# Designing a minibinder for a Pvc16 N-terminal domain-containing protein

The starting design is a 78-residue minibinder that lays its first and third helices against the target, a Pvc16 N-terminal domain-containing protein from unclassified Flavobacteriaceae.

Target sequence: MINNVIVSIADRLNEFIKSKLSISEDNVIVSGLLDANKNLNPEAENKLSVFLLNIEEDKVIKNINHQSSPGQNPQIIINLYVMFAAYFNPSNYIESLRYVSMVIEFFQNYSVFDSSNTPLLSDDVGKIYVEISNVSIKEVQDLWTNIGTSYVPSIAYKFKQLKFDGNVITEIISNIGD

Starting design: SMNDPMTPKQREQMANLALQLLASFQEQHKVPDSEFPKHAAKLMDILAKSKNIKEFMDAVIEYFEKLREEVKKAKAAQ

Helix 1 runs from target Ile132 and Asn134 past Tyr151 to Pro90 and Tyr93. Helix 3 covers a target helix bearing Ile94, Leu97, Arg98 and Ile104. All structures and outcomes here are computational predictions, unconfirmed by experiment. Each mutant is built on and compared with the baseline, the best design so far.

## 1. Position 27

Aspartate in place of Glu27, on helix 1, leaves predicted affinity essentially unchanged. Glutamate rests against target Ser150 and hydrogen-bonds to the Tyr151 backbone, while the shorter aspartate only grazes both, so these contacts seem dispensable.

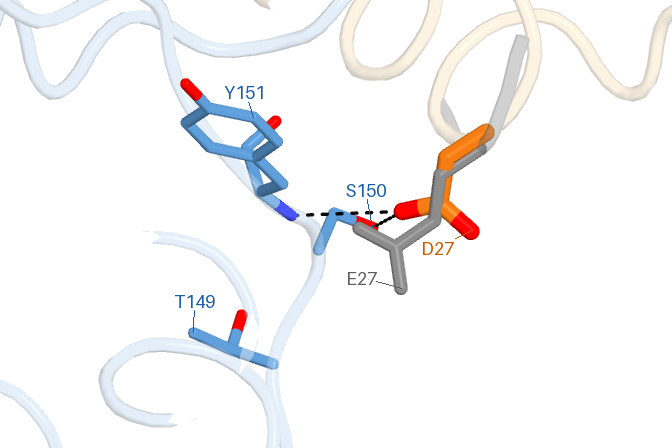
Aspartate in place of Glu27 near target Ser150 and Tyr151, with the old side chain gray, the new one orange and target residues blue. Here and below, any dashes link polar atoms that lie close in one sampled model; the description keeps to bonds found in a majority of the models.

## 2. Positions 13 and 25

With lysine in place of Gln13 and methionine in place of Phe25, both on helix 1, predicted binding is weaker. Lysine keeps glutamine's contacts with target Ile132 and Asn134. Methionine still meets target Tyr93, but binder Phe64 no longer does. Losing an aromatic partner for Tyr93 may matter, though the edits are not separated.

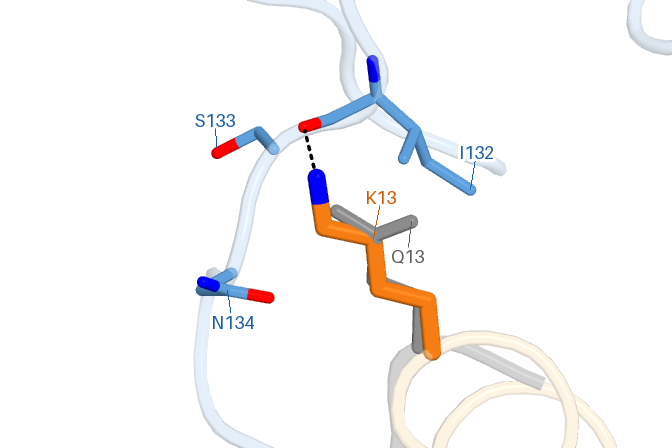
Lysine in place of Gln13, beside target Ile132 and Asn134.

## 3. Positions 16 and 54

Glutamine in place of Asn16 (helix 1) and serine in place of Lys54 (helix 3) give a similar rank. Position 16 loses its hydrogen bond to target Asn134, but binder Gln13 forms one, perhaps compensating. Neither lysine nor serine at 54 touches the target steadily.

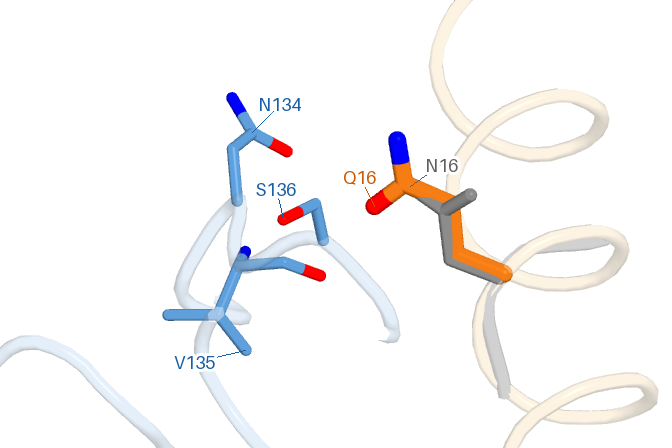
Glutamine in place of Asn16, near target Asn134 and Val135.

## 4. Positions 27 and 54

Predicted affinity increases with glutamine in place of Glu27 and arginine in place of Lys54. Gln27 packs against target Tyr151, giving up glutamate's backbone hydrogen bond and Ser150 contact. Arg54 forms a salt bridge with target Glu105 that lysine lacks. The bridge is a plausible cause, but either edit could contribute, and both enter the baseline.

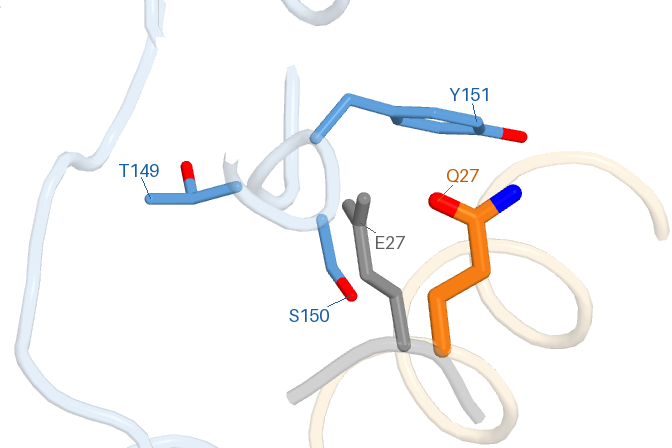
Glutamine in place of Glu27, beside target Ser150 and Tyr151.

## 5. Position 27

The modelled interface deteriorates with isoleucine in place of Gln27. Both residues lie against target Tyr151, so the contacts do not explain the decline. This site may prefer a polar side chain.

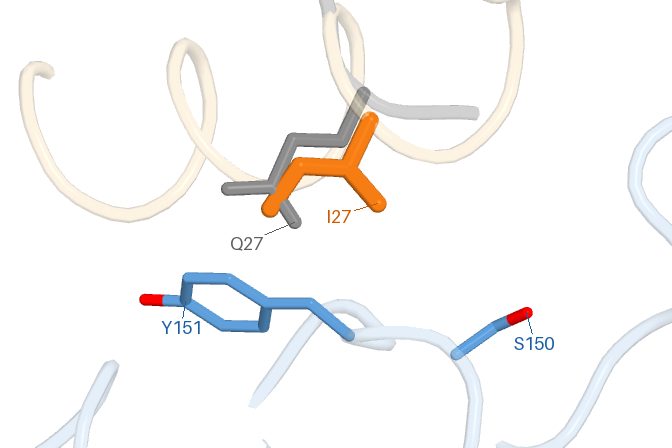
Isoleucine in place of Gln27, beside target Ser150 and Tyr151.

## 6. Position 28

Isoleucine in place of Gln28, on helix 1, makes little difference to predicted binding. It preserves the packing against target Pro90 and Tyr93 but cannot make glutamine's hydrogen bond to the Tyr151 backbone. Nonpolar contact apparently suffices here.

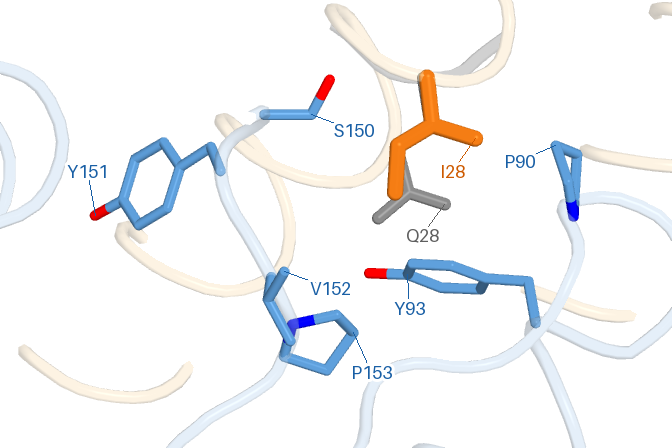
Isoleucine in place of Gln28, among target Pro90, Tyr93 and Tyr151.

## 7. Position 21

Phenylalanine in place of Leu21, on helix 1, is expected to enhance affinity. It retains leucine's backbone hydrogen bond to target Tyr93 and contacts with Leu97 and Pro153, and also reaches Val100, which binder Leu17 releases. The larger ring probably fills this hydrophobic hollow better. Phe21 is carried forward.

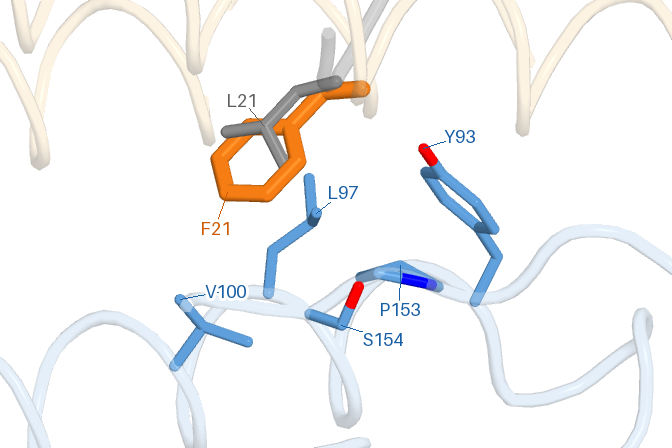
Phenylalanine in place of Leu21, among target Tyr93, Leu97, Val100 and Pro153.

## 8. Position 29

A mutant with asparagine in place of His29, on helix 1, ranks lower. Histidine hydrogen-bonds to the target's Pro90 backbone and leans on Pro90 and Tyr93. Asparagine makes no lasting contact, probably because it lacks the ring's reach and surface.

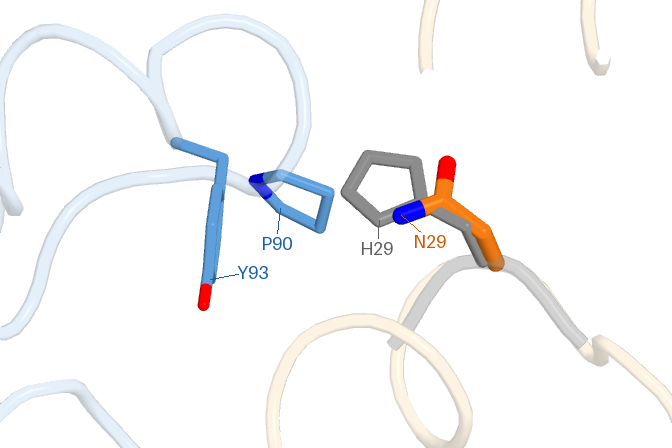
Asparagine in place of His29, near target Pro90 and Tyr93.

## 9. Position 61

Predicted affinity decreases sharply with phenylalanine in place of Ile61, on helix 3. Isoleucine sits against target Leu97 and Arg98. The ring trades Leu97 for Ile94, and binder Glu65 loses its salt bridge to Arg98, suggesting that the extra bulk disturbs a close fit.

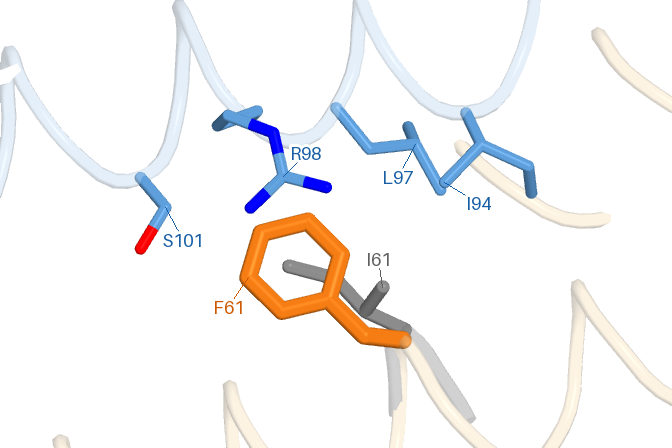
Phenylalanine in place of Ile61, near target Ile94, Leu97 and Arg98.

## 10. Position 20

Phenylalanine in place of Gln20, on helix 1, improves the modelled interface. Glutamine packs only against target Val140, whereas the ring also meets Ile137, Gln141, Trp144, Tyr151 and Val152, apparently filling a largely hydrophobic pocket. Binder Ser24 gains a hydrogen bond to target Tyr93 as well. This mutant becomes the baseline.

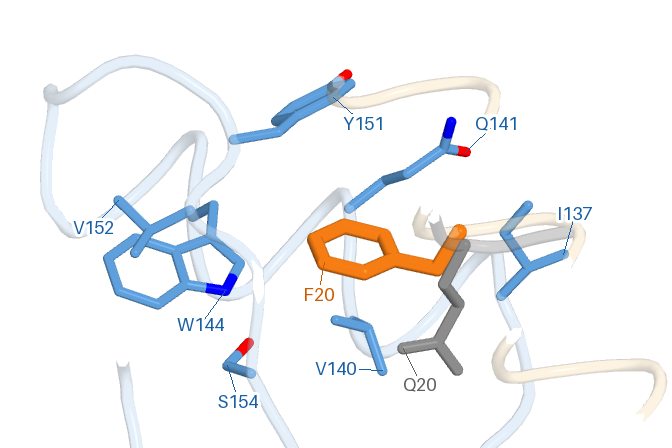
Phenylalanine in place of Gln20, among target Ile137, Val140, Trp144 and Tyr151.

## 11. Positions 19 and 28

Combining phenylalanine in place of Leu19 with lysine in place of Gln28, both on helix 1, makes predicted binding much weaker. Phe19 presses on target Ile137, which leucine only brushes, while binder Phe20 loses Ile137 and Gln141. Lys28 keeps target Tyr93 but drops the hydrogen bond to the Tyr151 backbone, a loss tolerated in mutant 6. Either a displaced Phe20 or the new charge could be responsible.

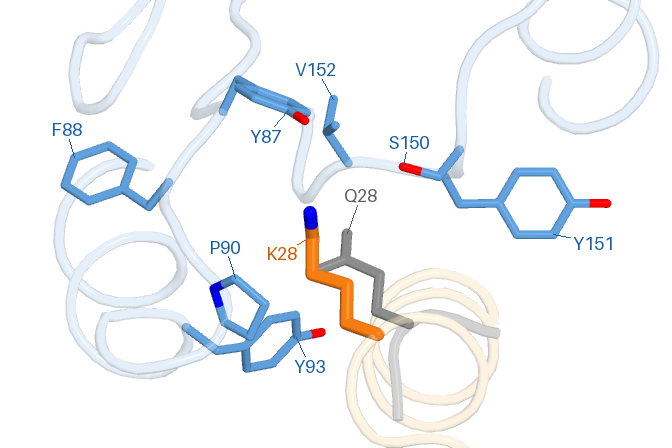
Lysine in place of Gln28, near target Pro90, Tyr93 and Tyr151.

## 12. Position 20

Leucine in place of Phe20 is expected to reduce affinity. It keeps target Ile137, Val140 and Tyr151 but misses Gln141, Trp144 and Val152. The pocket seems to need size as well as hydrophobicity.

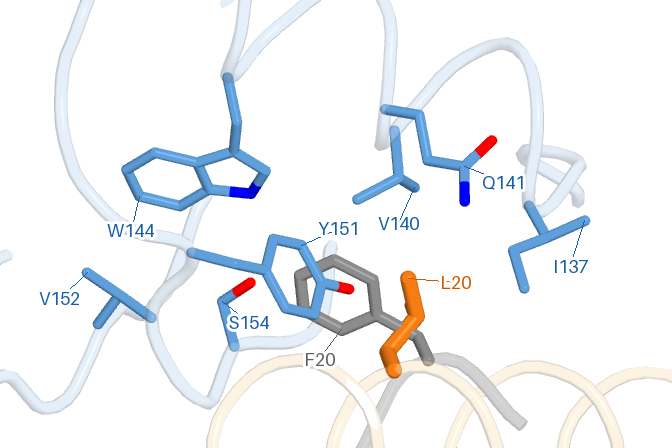
Leucine in place of Phe20, near target Ile137, Val140, Trp144 and Tyr151.

## 13. Position 57

With lysine in place of Met57, on helix 3, the design ranks far lower. Methionine nestles against target Ser101 and Ile104. The mutant cannot be placed reliably, so its contacts are unknown, but burying a charge on this uncharged patch is probably costly.

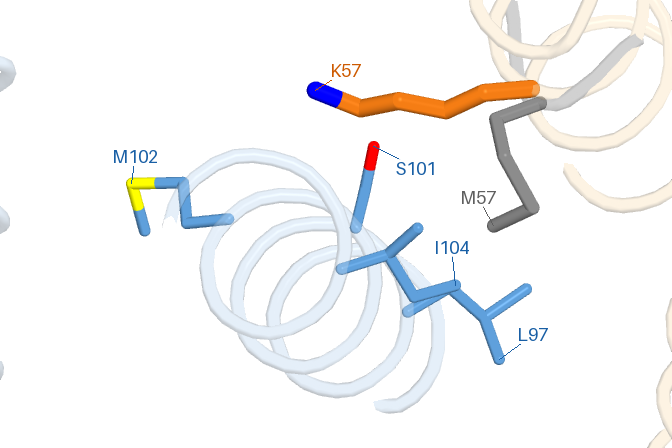
Lysine in place of Met57, overlaid on the baseline's pose near target Ser101 and Ile104.

## 14. Position 25

Predicted affinity decreases with leucine in place of Phe25. Packing and a backbone hydrogen bond with target Tyr93 persist, but binder Ser24 loses its hydrogen bond to that residue. Together with mutant 2, this suggests that Tyr93 prefers an aromatic neighbor.

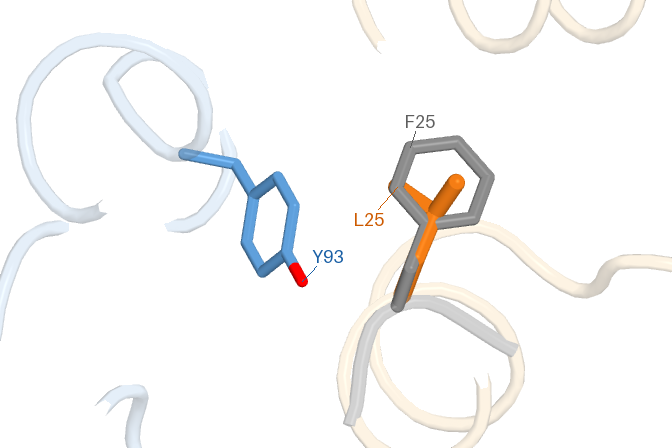
Leucine in place of Phe25, beside target Tyr93.

## 15. Positions 19 and 24

Lysine in place of Leu19 and alanine in place of Ser24, both on helix 1, leave the modelled interface about as good as the baseline's. Lysine, like leucine, merely skims target Ile137. Alanine keeps serine's packing against target Tyr93 and Tyr151 without its hydrogen bonds to either, so small size may matter more than the hydroxyl.

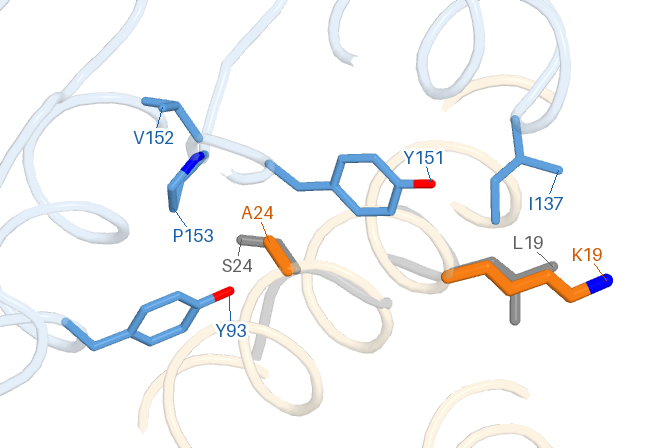
Alanine in place of Ser24 and lysine in place of Leu19, with target Tyr93, Ile137 and Tyr151.

## 16. Positions 17 and 20

Phenylalanine in place of Leu17 and glutamate in place of Phe20, both on helix 1, are together expected to reduce affinity greatly. Position 17 shifts from target Ile155 to Leu97 and Val100, and binder Phe21 loses Val100. Glu20 retains only Tyr151 from the target pocket. A charge likely suits that pocket poorly, though crowding by Phe17 may contribute.

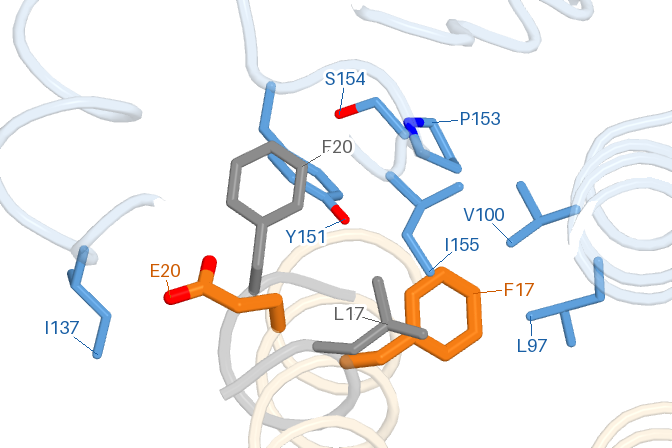
Glutamate in place of Phe20 and phenylalanine in place of Leu17, with target Val100, Ile137, Tyr151 and Ile155.

## 17. Position 9

Predicted affinity holds steady with phenylalanine in place of Lys9, early in helix 1. Lysine hardly reaches target Asn134, while the ring packs against both Ile132 and Asn134. Added contact at this edge seems to bring little.

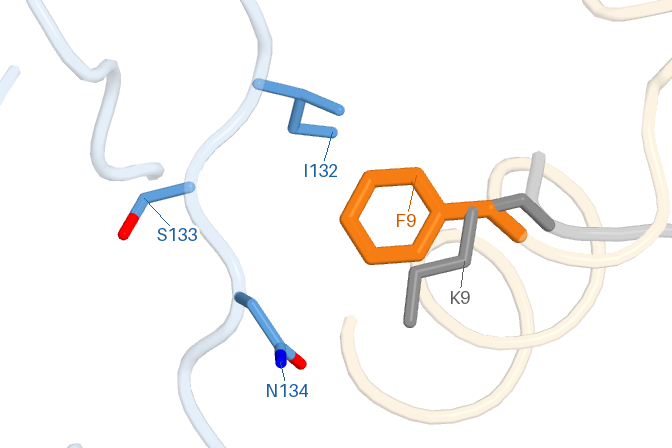
Phenylalanine in place of Lys9, beside target Ile132 and Asn134.

## The final design

Mutant 10 is the best overall, carrying Phe20, Phe21, Gln27 and Arg54. It ranks far higher than the starting design, and its interface is predicted with confidence.

Final design: SMNDPMTPKQREQMANLALFFLASFQQQHKVPDSEFPKHAAKLMDILAKSKNIREFMDAVIEYFEKLREEVKKAKAAQ

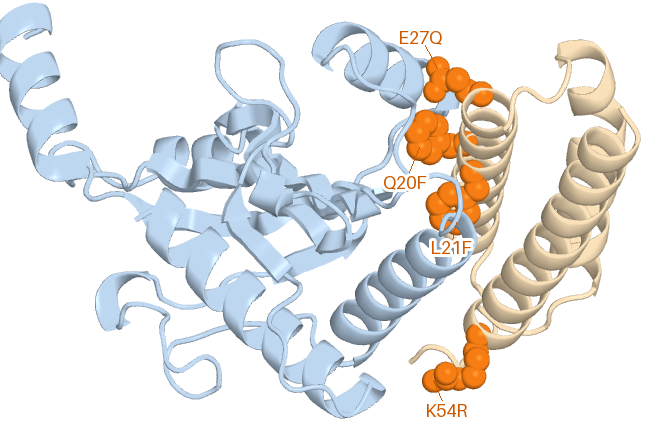
The final complex, with the target pale blue, the binder pale orange and side chains that differ from the start as orange spheres.

## What this target wants

The predictions favor aromatic side chains on binder helix 1: Phe20 in the target pocket around Val140 and Trp144, Phe21 against target Leu97, Val100 and Pro153, and Phe25 and His29 beside target Tyr93. On helix 3, they favor keeping the nonpolar Met57 and Ile61, with Glu65 paired to target Arg98. Arg54, which pairs with target Glu105, and a polar Gln27 are favored in combination.

Binder positions 9, 16 and 24 appear more forgiving in the edits tried, and 28 accepts isoleucine. The predictions argue against charge at 57 and probably 20, smaller side chains at 20, 25 and 29, isoleucine at 27 and an aromatic ring at 61.